# Nanobody design against an HTH cro/C1-type domain-containing protein

The starting design is a 116-residue nanobody that rests on a largely helical surface of its target, an HTH cro/C1-type domain-containing protein. All structures and outcomes here are predictions from a structural model, unverified by experiment.

Target sequence: MTLSIDARALVIESIQDGLAQGTLEIGEAVRRLRVEVTGLHQSQFAKMCKISVRTLVHIEHGEGNQTLKSLNSVFRPFGLKMGVVRIRRDFS

Starting design: QLQLVESGGGLVQAGGSMRLSCAASGTVNLDWIGWHRQAPGKQRELVAKIVVEFPSYDDSVKGRFTISRDNTKNTVYLQMNSLKVEDTAVYYCAAFPFDSIRDSYWGQGTQVTVSS

In silico complex, binder last:
Amino acid sequence: MTLSIDARALVIESIQDGLAQGTLEIGEAVRRLRVEVTGLHQSQFAKMCKISVRTLVHIEHGEGNQTLKSLNSVFRPFGLKMGVVRIRRDFS
Amino acid sequence: QLQLVESGGGLVQAGGSMRLSCAASGTVNLDWIGWHRQAPGKQRELVAKIVVEFPSYDDSVKGRFTISRDNTKNTVYLQMNSLKVEDTAVYYCAAFPFDSIRDSYWGQGTQVTVSS
């Protein structure tokens, strides 16, 4: 089932929030962007991002040493880039 | 501002062919472009789409419909062959860029009527 246009915004906002809070792994975030926003297979998505399929598979599975450049290549089509956030100390 | 204008609809006999056009005006990156249709009393459904350069189709139209894009004319086409009475609907062109999460664009629709 194809995601509605309005539901796309909810997905991207959820991904940004999860990454900022540290509750969502980067590989899962990338997989959700690919599947839920674009609907593309890994080979198609890798072509869009101008990275190899092997690099994308490693990113999605949280494997290997991924460069900032390769991660930004995945996020750039969505108007996103890797950045820093303040560490939130929760002593509850 | 992006505007989408559909054209090419009308009346056609079952088994016939028709080509719809969706002309885009503006300079917005159209990462996702698709055709939806809505028959009376039914929910609007996605029929075909191009994501970046990759077309895909609903099972009900595979092999009969072809979506294509002419970037020199900034136009997306839906070629509909072997039309059935069940294809009767208002057809809408829709698009959005991936980098603007709240911007989505819809045309006003074009009627396709397939008579037996």

Numbering is sequential along each chain, with no antibody scheme applied. The binder's CDR2 meets target residues T38, L40, Q44, K47 and M48. Its CDR3 lies along the target helix bearing I5, R8, I12 and E13, and reaches a mostly nonpolar patch formed by V37, T38, M48 and F78.

## Round 1: F98L+R102Y+S104T

In CDR3, F98 covers that nonpolar patch, R102 forms a salt bridge with target E13, and S104 touches target I5. With these changes, the binder is likely on par with the starting design, which remains the working design.

L98 keeps only F78, Y102 lies against E13 and hydrogen-bonds to it, and T104 grazes target D6. Framework W106 loses I5. Tyrosine may be an adequate substitute for the salt bridge, though gains and losses could also be cancelling.

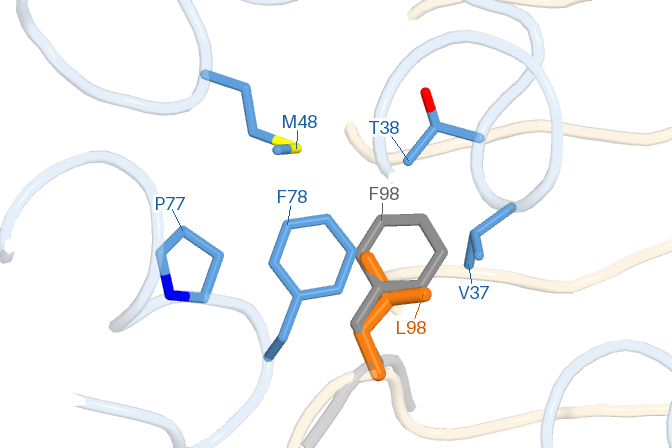
F98L beside target V37, T38, M48 and F78, with the old side chain gray, the new one orange and target residues blue. Throughout, dashed lines are the polar contacts of just the one model drawn; the text goes by what most predictions agree on, which may be fewer bonds.

## Round 2: F96Q+F98T+S100E

In CDR3, F96 rests against target I5 and R8, F98 covers the nonpolar patch, and S100 grazes R8. The variant is predicted to be a far worse binder than the working design.

The model cannot place it reliably. Trading two aromatic rings for polar side chains plausibly removes too much nonpolar contact, but no single change can be blamed.

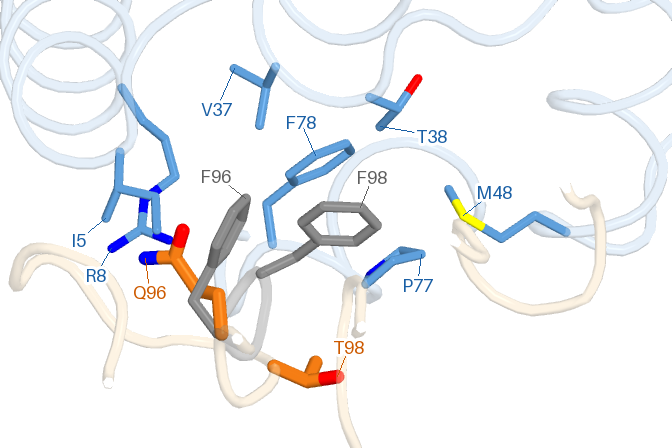
F98T and F96Q laid onto the earlier pose, near target I5, R8, M48 and F78.

## Round 3: W32M+F98L+R102Y

W32 in CDR1 has no consistent target contact, F98 sits on the nonpolar patch, and R102 pairs with target E13. With these changes in place, the target is expected to be engaged better, and this becomes the working design.

M32 brushes target R8 and V37, L98 touches F78, and Y102 lies against A9 and E13, hydrogen-bonding to the latter. Binder K49 gains a hydrogen bond to the target T38 backbone, while framework L46 leaves target T2. The advantage over round 1 could come from the slimmer methionine, from retaining S104, or both.

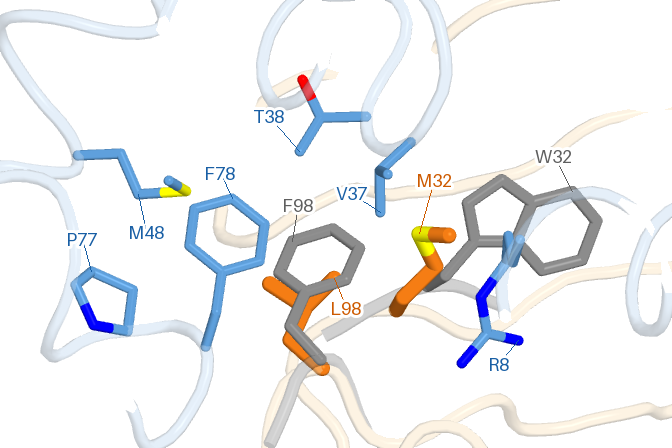
F98L and W32M with target R8, V37, T38, M48 and F78.

## Round 4: P97A+L98T+S104T

In CDR3, the P97 backbone hydrogen-bonds to target R8, L98 touches target F78, and S104 now has no regular partner. The model suggests that these changes leave affinity much lower.

No dependable pose emerges. Losing proline may alter the loop's shape, and the short, polar threonine probably suits the nonpolar patch poorly.

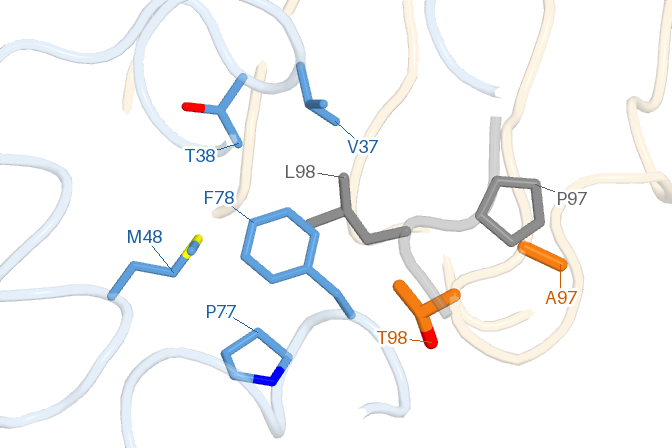
L98T and P97A overlaid on the earlier pose, with target V37, T38, M48 and F78.

## Round 5: V52A

V52 in CDR2 rests against target M48. V52A is thought to leave the binder better able to bind, and it joins the working design.

A52 still reaches M48. Neighboring E53 adds close contact with target K47, while framework W106 loses target I5. A smaller side chain may let CDR2 settle more snugly.

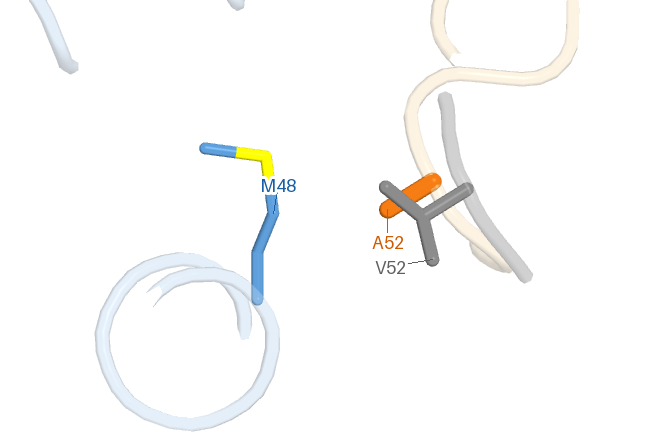
V52A next to target M48.

## Round 6: A52V+L98F+Y102A

Binder A52 touches target M48, L98 touches F78, and Y102 holds A9 and E13. These changes likely make a much poorer binder than the working design.

V52 keeps M48 and F98 spreads across the nonpolar patch, but A102 loses its hold. The backbones of binder F96, I101 and D103 stop hydrogen-bonding to target R8. Wider coverage of the patch apparently cannot offset losses along the helix.

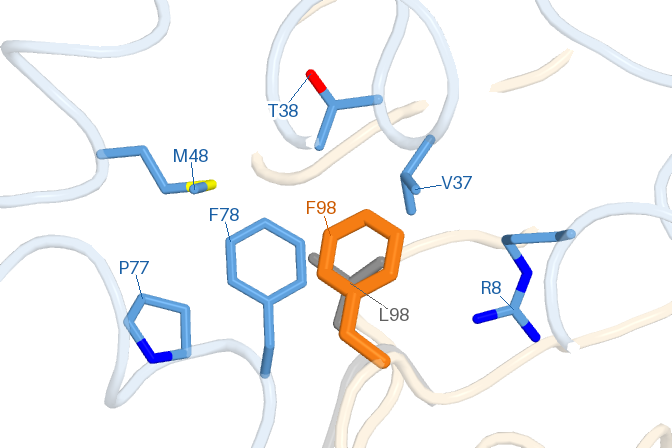
L98F among target R8, V37, T38, M48 and F78.

## Round 7: P97K

Binder P97 accepts a hydrogen bond from target R8 through its backbone. The P97K variant is computed to be a far worse binder than the working design.

K97 finds no lasting contact, binder F96 and D103 lose their backbone bonds to R8, and Y102 leaves target A9, although I101 gains target E13. In this version of the loop, proline may hold the backbone in position around the arginine.

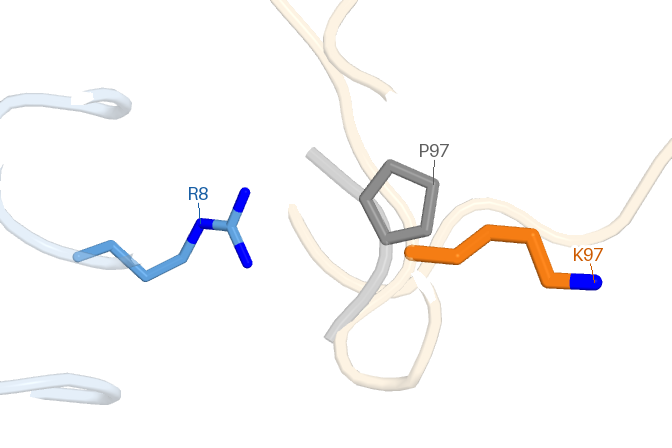
P97K beside target R8.

## Round 8: V51L+Y102Q+D103G

V51 in CDR2 contacts target T38 and L40, Y102 holds A9 and E13, and the D103 backbone bonds to R8. With these changes, the target is predicted to be engaged less well than by the working design.

L51 additionally reaches target M48, which binder A52 loses. Q102 makes no stable contact, G103 only grazes R8, and binder I101 loses both its bond to R8 and its contact with I12. A loosened CDR3 probably contributes to the decline.

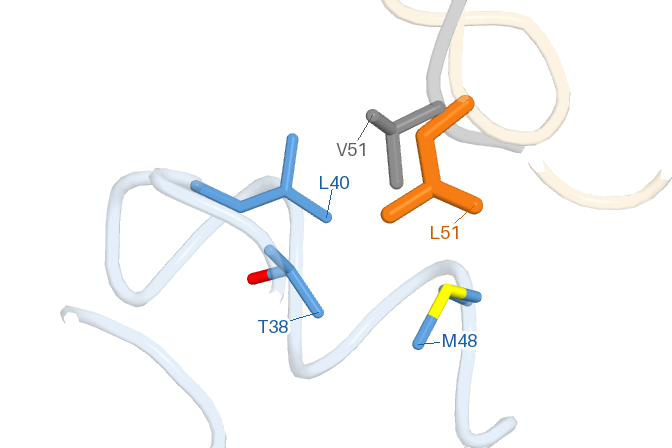
V51L with target T38, L40 and M48.

## Round 9: F54M+P97E+I101V

F54 in CDR2 lies against target L40, Q44 and K47. Binder P97 and I101 make backbone bonds to R8, and I101 also touches A9 and I12. The model suggests that affinity falls far below that of the working design.

The variant's placement is uncertain, so its contacts cannot explain the result. Reduced packing in both loops and the loss of proline are possible causes.

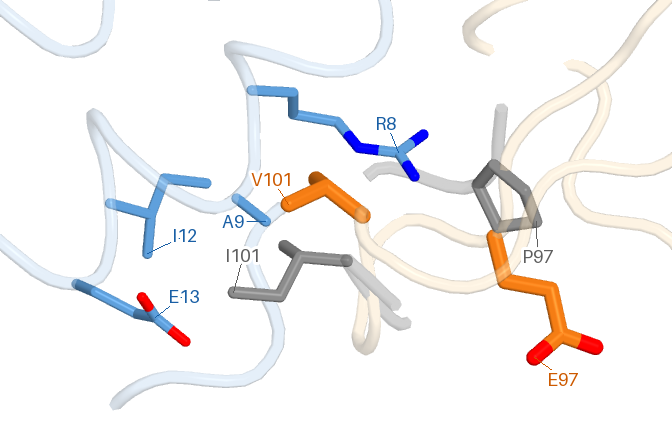
I101V and P97E laid onto the earlier pose, near target R8, A9, I12 and E13.

## Round 10: F54H+L98W+Y102N

Binder F54 contacts target L40, Q44 and K47, L98 contacts F78, and Y102 holds A9 and E13. This combination is thought to leave the binder far less able to bind.

Its position on the target is unreliable. Histidine and asparagine offer less nonpolar surface than the residues they replace, and tryptophan may crowd the patch, but these effects cannot be separated.

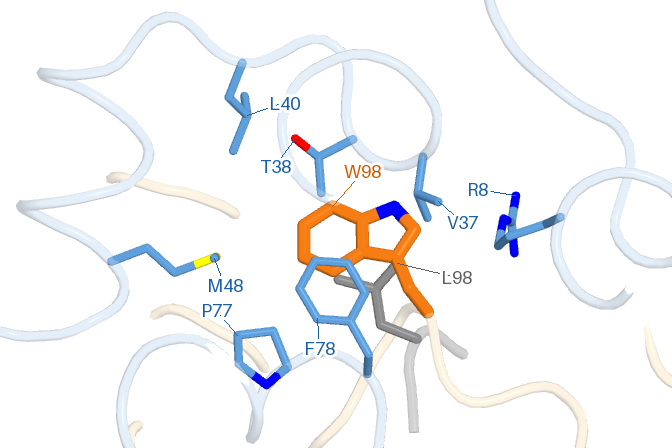
L98W with target V37, T38, L40, M48 and F78.

## Round 11: F96K

Binder F96 rests against target I5 and R8 and makes a backbone bond to R8. F96K likely gives a much poorer binder than the working design.

The model settles on no convincing pose. Lysine removes the ring and would bring a positive charge near R8, probably an unfavorable exchange.

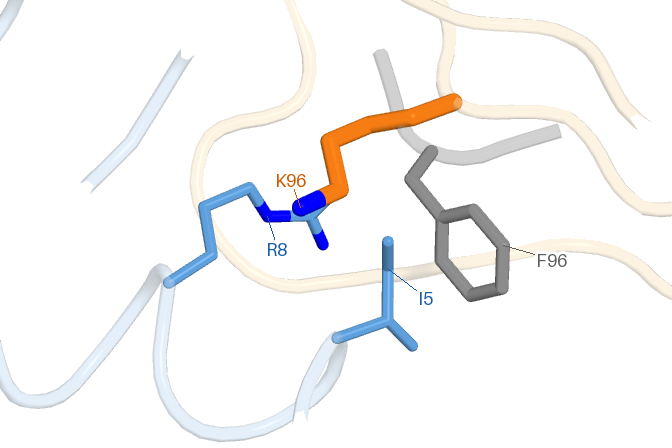
F96K overlaid on the earlier pose, beside target I5 and R8.

## Round 12: P97R+Y102A+S104T

Binder P97 bonds to target R8, Y102 holds A9 and E13, and S104 has no consistent contact. The variant is predicted to bind far worse than the working design.

The pose shifts. T104 touches target D6, but R97 and A102 find no stable partners, and binder F96, I101 and D103 lose their backbone bonds to R8. CDR3 appears to lose much of its grip on the helix.

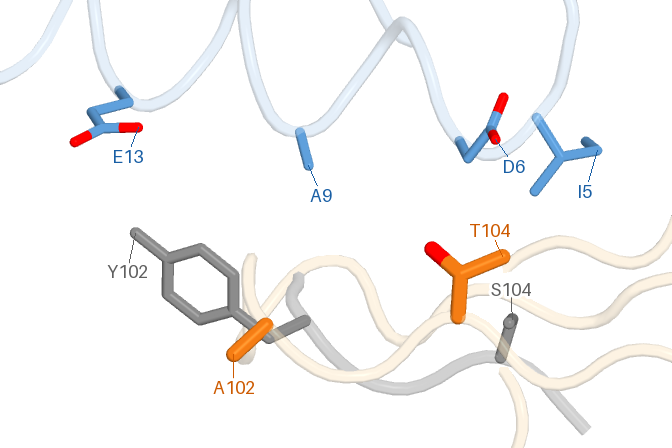
Y102A and S104T with target I5, D6, A9 and E13.

## Round 13: Y102F

Binder Y102 lies against target A9 and E13 and hydrogen-bonds to E13. With Y102F in place, the target is expected to be engaged less well, so tyrosine stays.

F102 preserves the packing but lacks the hydrogen bond. Since only the hydroxyl is removed, its bond to E13 probably contributes beyond what the ring supplies.

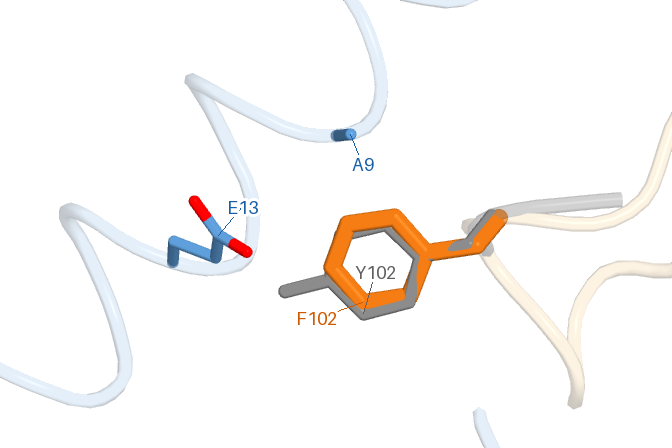
Y102F against target A9 and E13.

## Round 14: E53D+P97Q+D99F

Binder E53 forms a salt bridge with target K47, P97 bonds to R8, and D99 in CDR3 skims the target loop at P77, F78 and G79. The model suggests that these changes leave affinity far lower.

F99 touches G79 and makes a backbone-to-backbone bond with P77, while binder M32 and H36 gain contacts with R8 and I5, respectively. However, D53 and Q97 disengage, F54 leaves K47, and F96 and I101 lose their bonds to R8, which now has the like charge of binder K49 nearby. Aspartate may be too short to reach K47, compounding the disruption at R8.

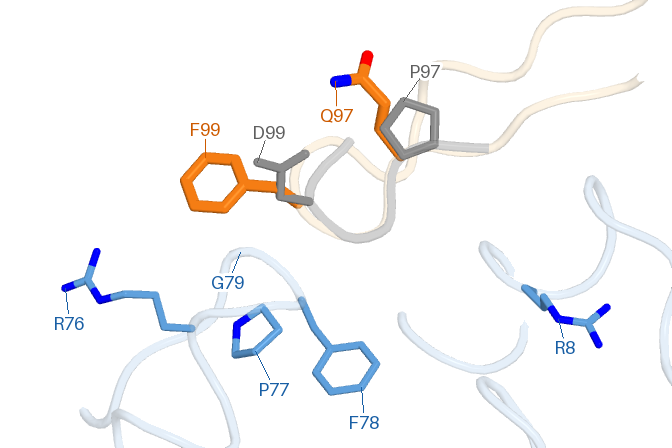
D99F and P97Q with target R8, P77, F78 and G79.

## Round 15: F96G+P97K+S104T

Binder F96 rests against target I5 and R8, both F96 and P97 make backbone bonds to R8, and S104 has no regular partner. This combination is thought to leave the binder better able to bind, and it becomes the working design.

G96 only grazes R8, K97 keeps the backbone bond, and T104 touches target D6 and hydrogen-bonds to R8. Framework H36 gains hydrogen bonds to target S4 and the I5 backbone. Binder I101 loses its bond to R8, and E53 its packing against K47.

P97K alone was strongly unfavorable, so context matters. Glycine may free the loop to accommodate lysine and make room for the framework, though its role is not isolated from that of T104.

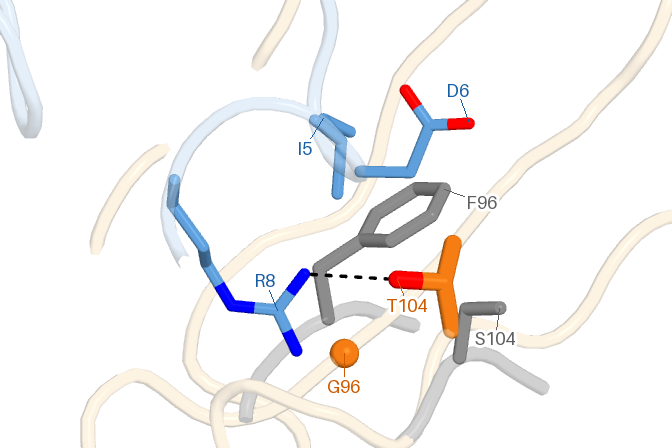
S104T and F96G with target I5, D6 and R8.

## Round 16: N29T+M32W+L98F

In CDR1, N29 has no consistent contact and M32 brushes target I5, R8 and V37. Binder L98 now touches T38, M48 and F78. These changes likely make a poorer binder than the working design.

T29 remains unengaged, W32 grazes R8, and F98 adds target V37 and P77. The pose shifts, bringing binder D99 onto G79 and S100 onto A9, but H36 loses its bonds to S4 and I5. The bulkier side chains may tilt the framework away.

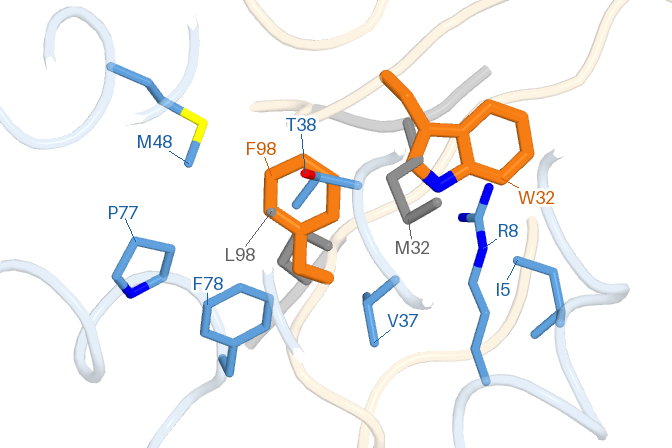
L98F and M32W among target I5, R8, V37, M48 and F78.

## The final design

The best design comes from round 15 and carries W32M+V52A+F96G+P97K+F98L+R102Y+S104T. It is predicted to bind far better than the start, with moderate confidence in the modelled interface.

Final sequence: QLQLVESGGGLVQAGGSMRLSCAASGTVNLDMIGWHRQAPGKQRELVAKIVAEFPSYDDSVKGRFTISRDNTKNTVYLQMNSLKVEDTAVYYCAAGKLDSIYDTYWGQGTQVTVSS

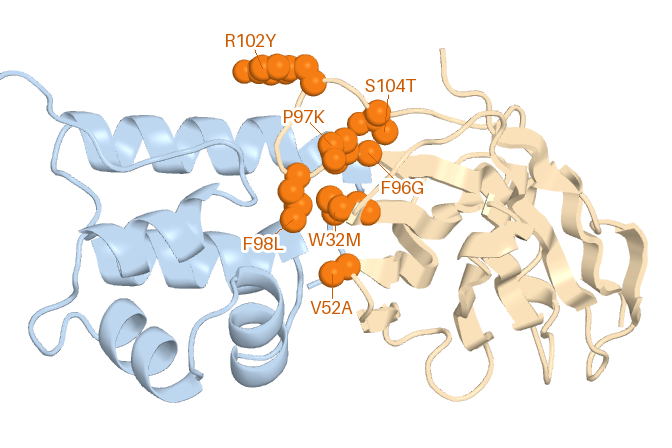
The final complex, with the target pale blue, the binder pale orange and side chains that differ from the start as orange spheres.

## What this target wants

The predictions favor a CDR3 that presents its backbone to target R8, with nonpolar I101 against A9 and I12 and a tyrosine at 102 bonding to E13. Leucine at binder position 98 suits the patch around target F78. Phenylalanine covers more of it, but neither variant restoring it comes out ahead. G96, K97 and T104 are favored as a set, accompanied by framework H36 bonding to target S4 and I5.

In CDR2, the predictions prefer alanine to valine at 52, against target M48. The best design also retains V51 and aromatic F54 around target L40, and acidic E53 opposite K47, though none was tested alone.

The predictions argue against lysine at 96, removing the hydroxyl at 102, and replacing P97 while F96 remains. Threonine and tryptophan at 98 also look unpromising, although they appear only alongside other changes.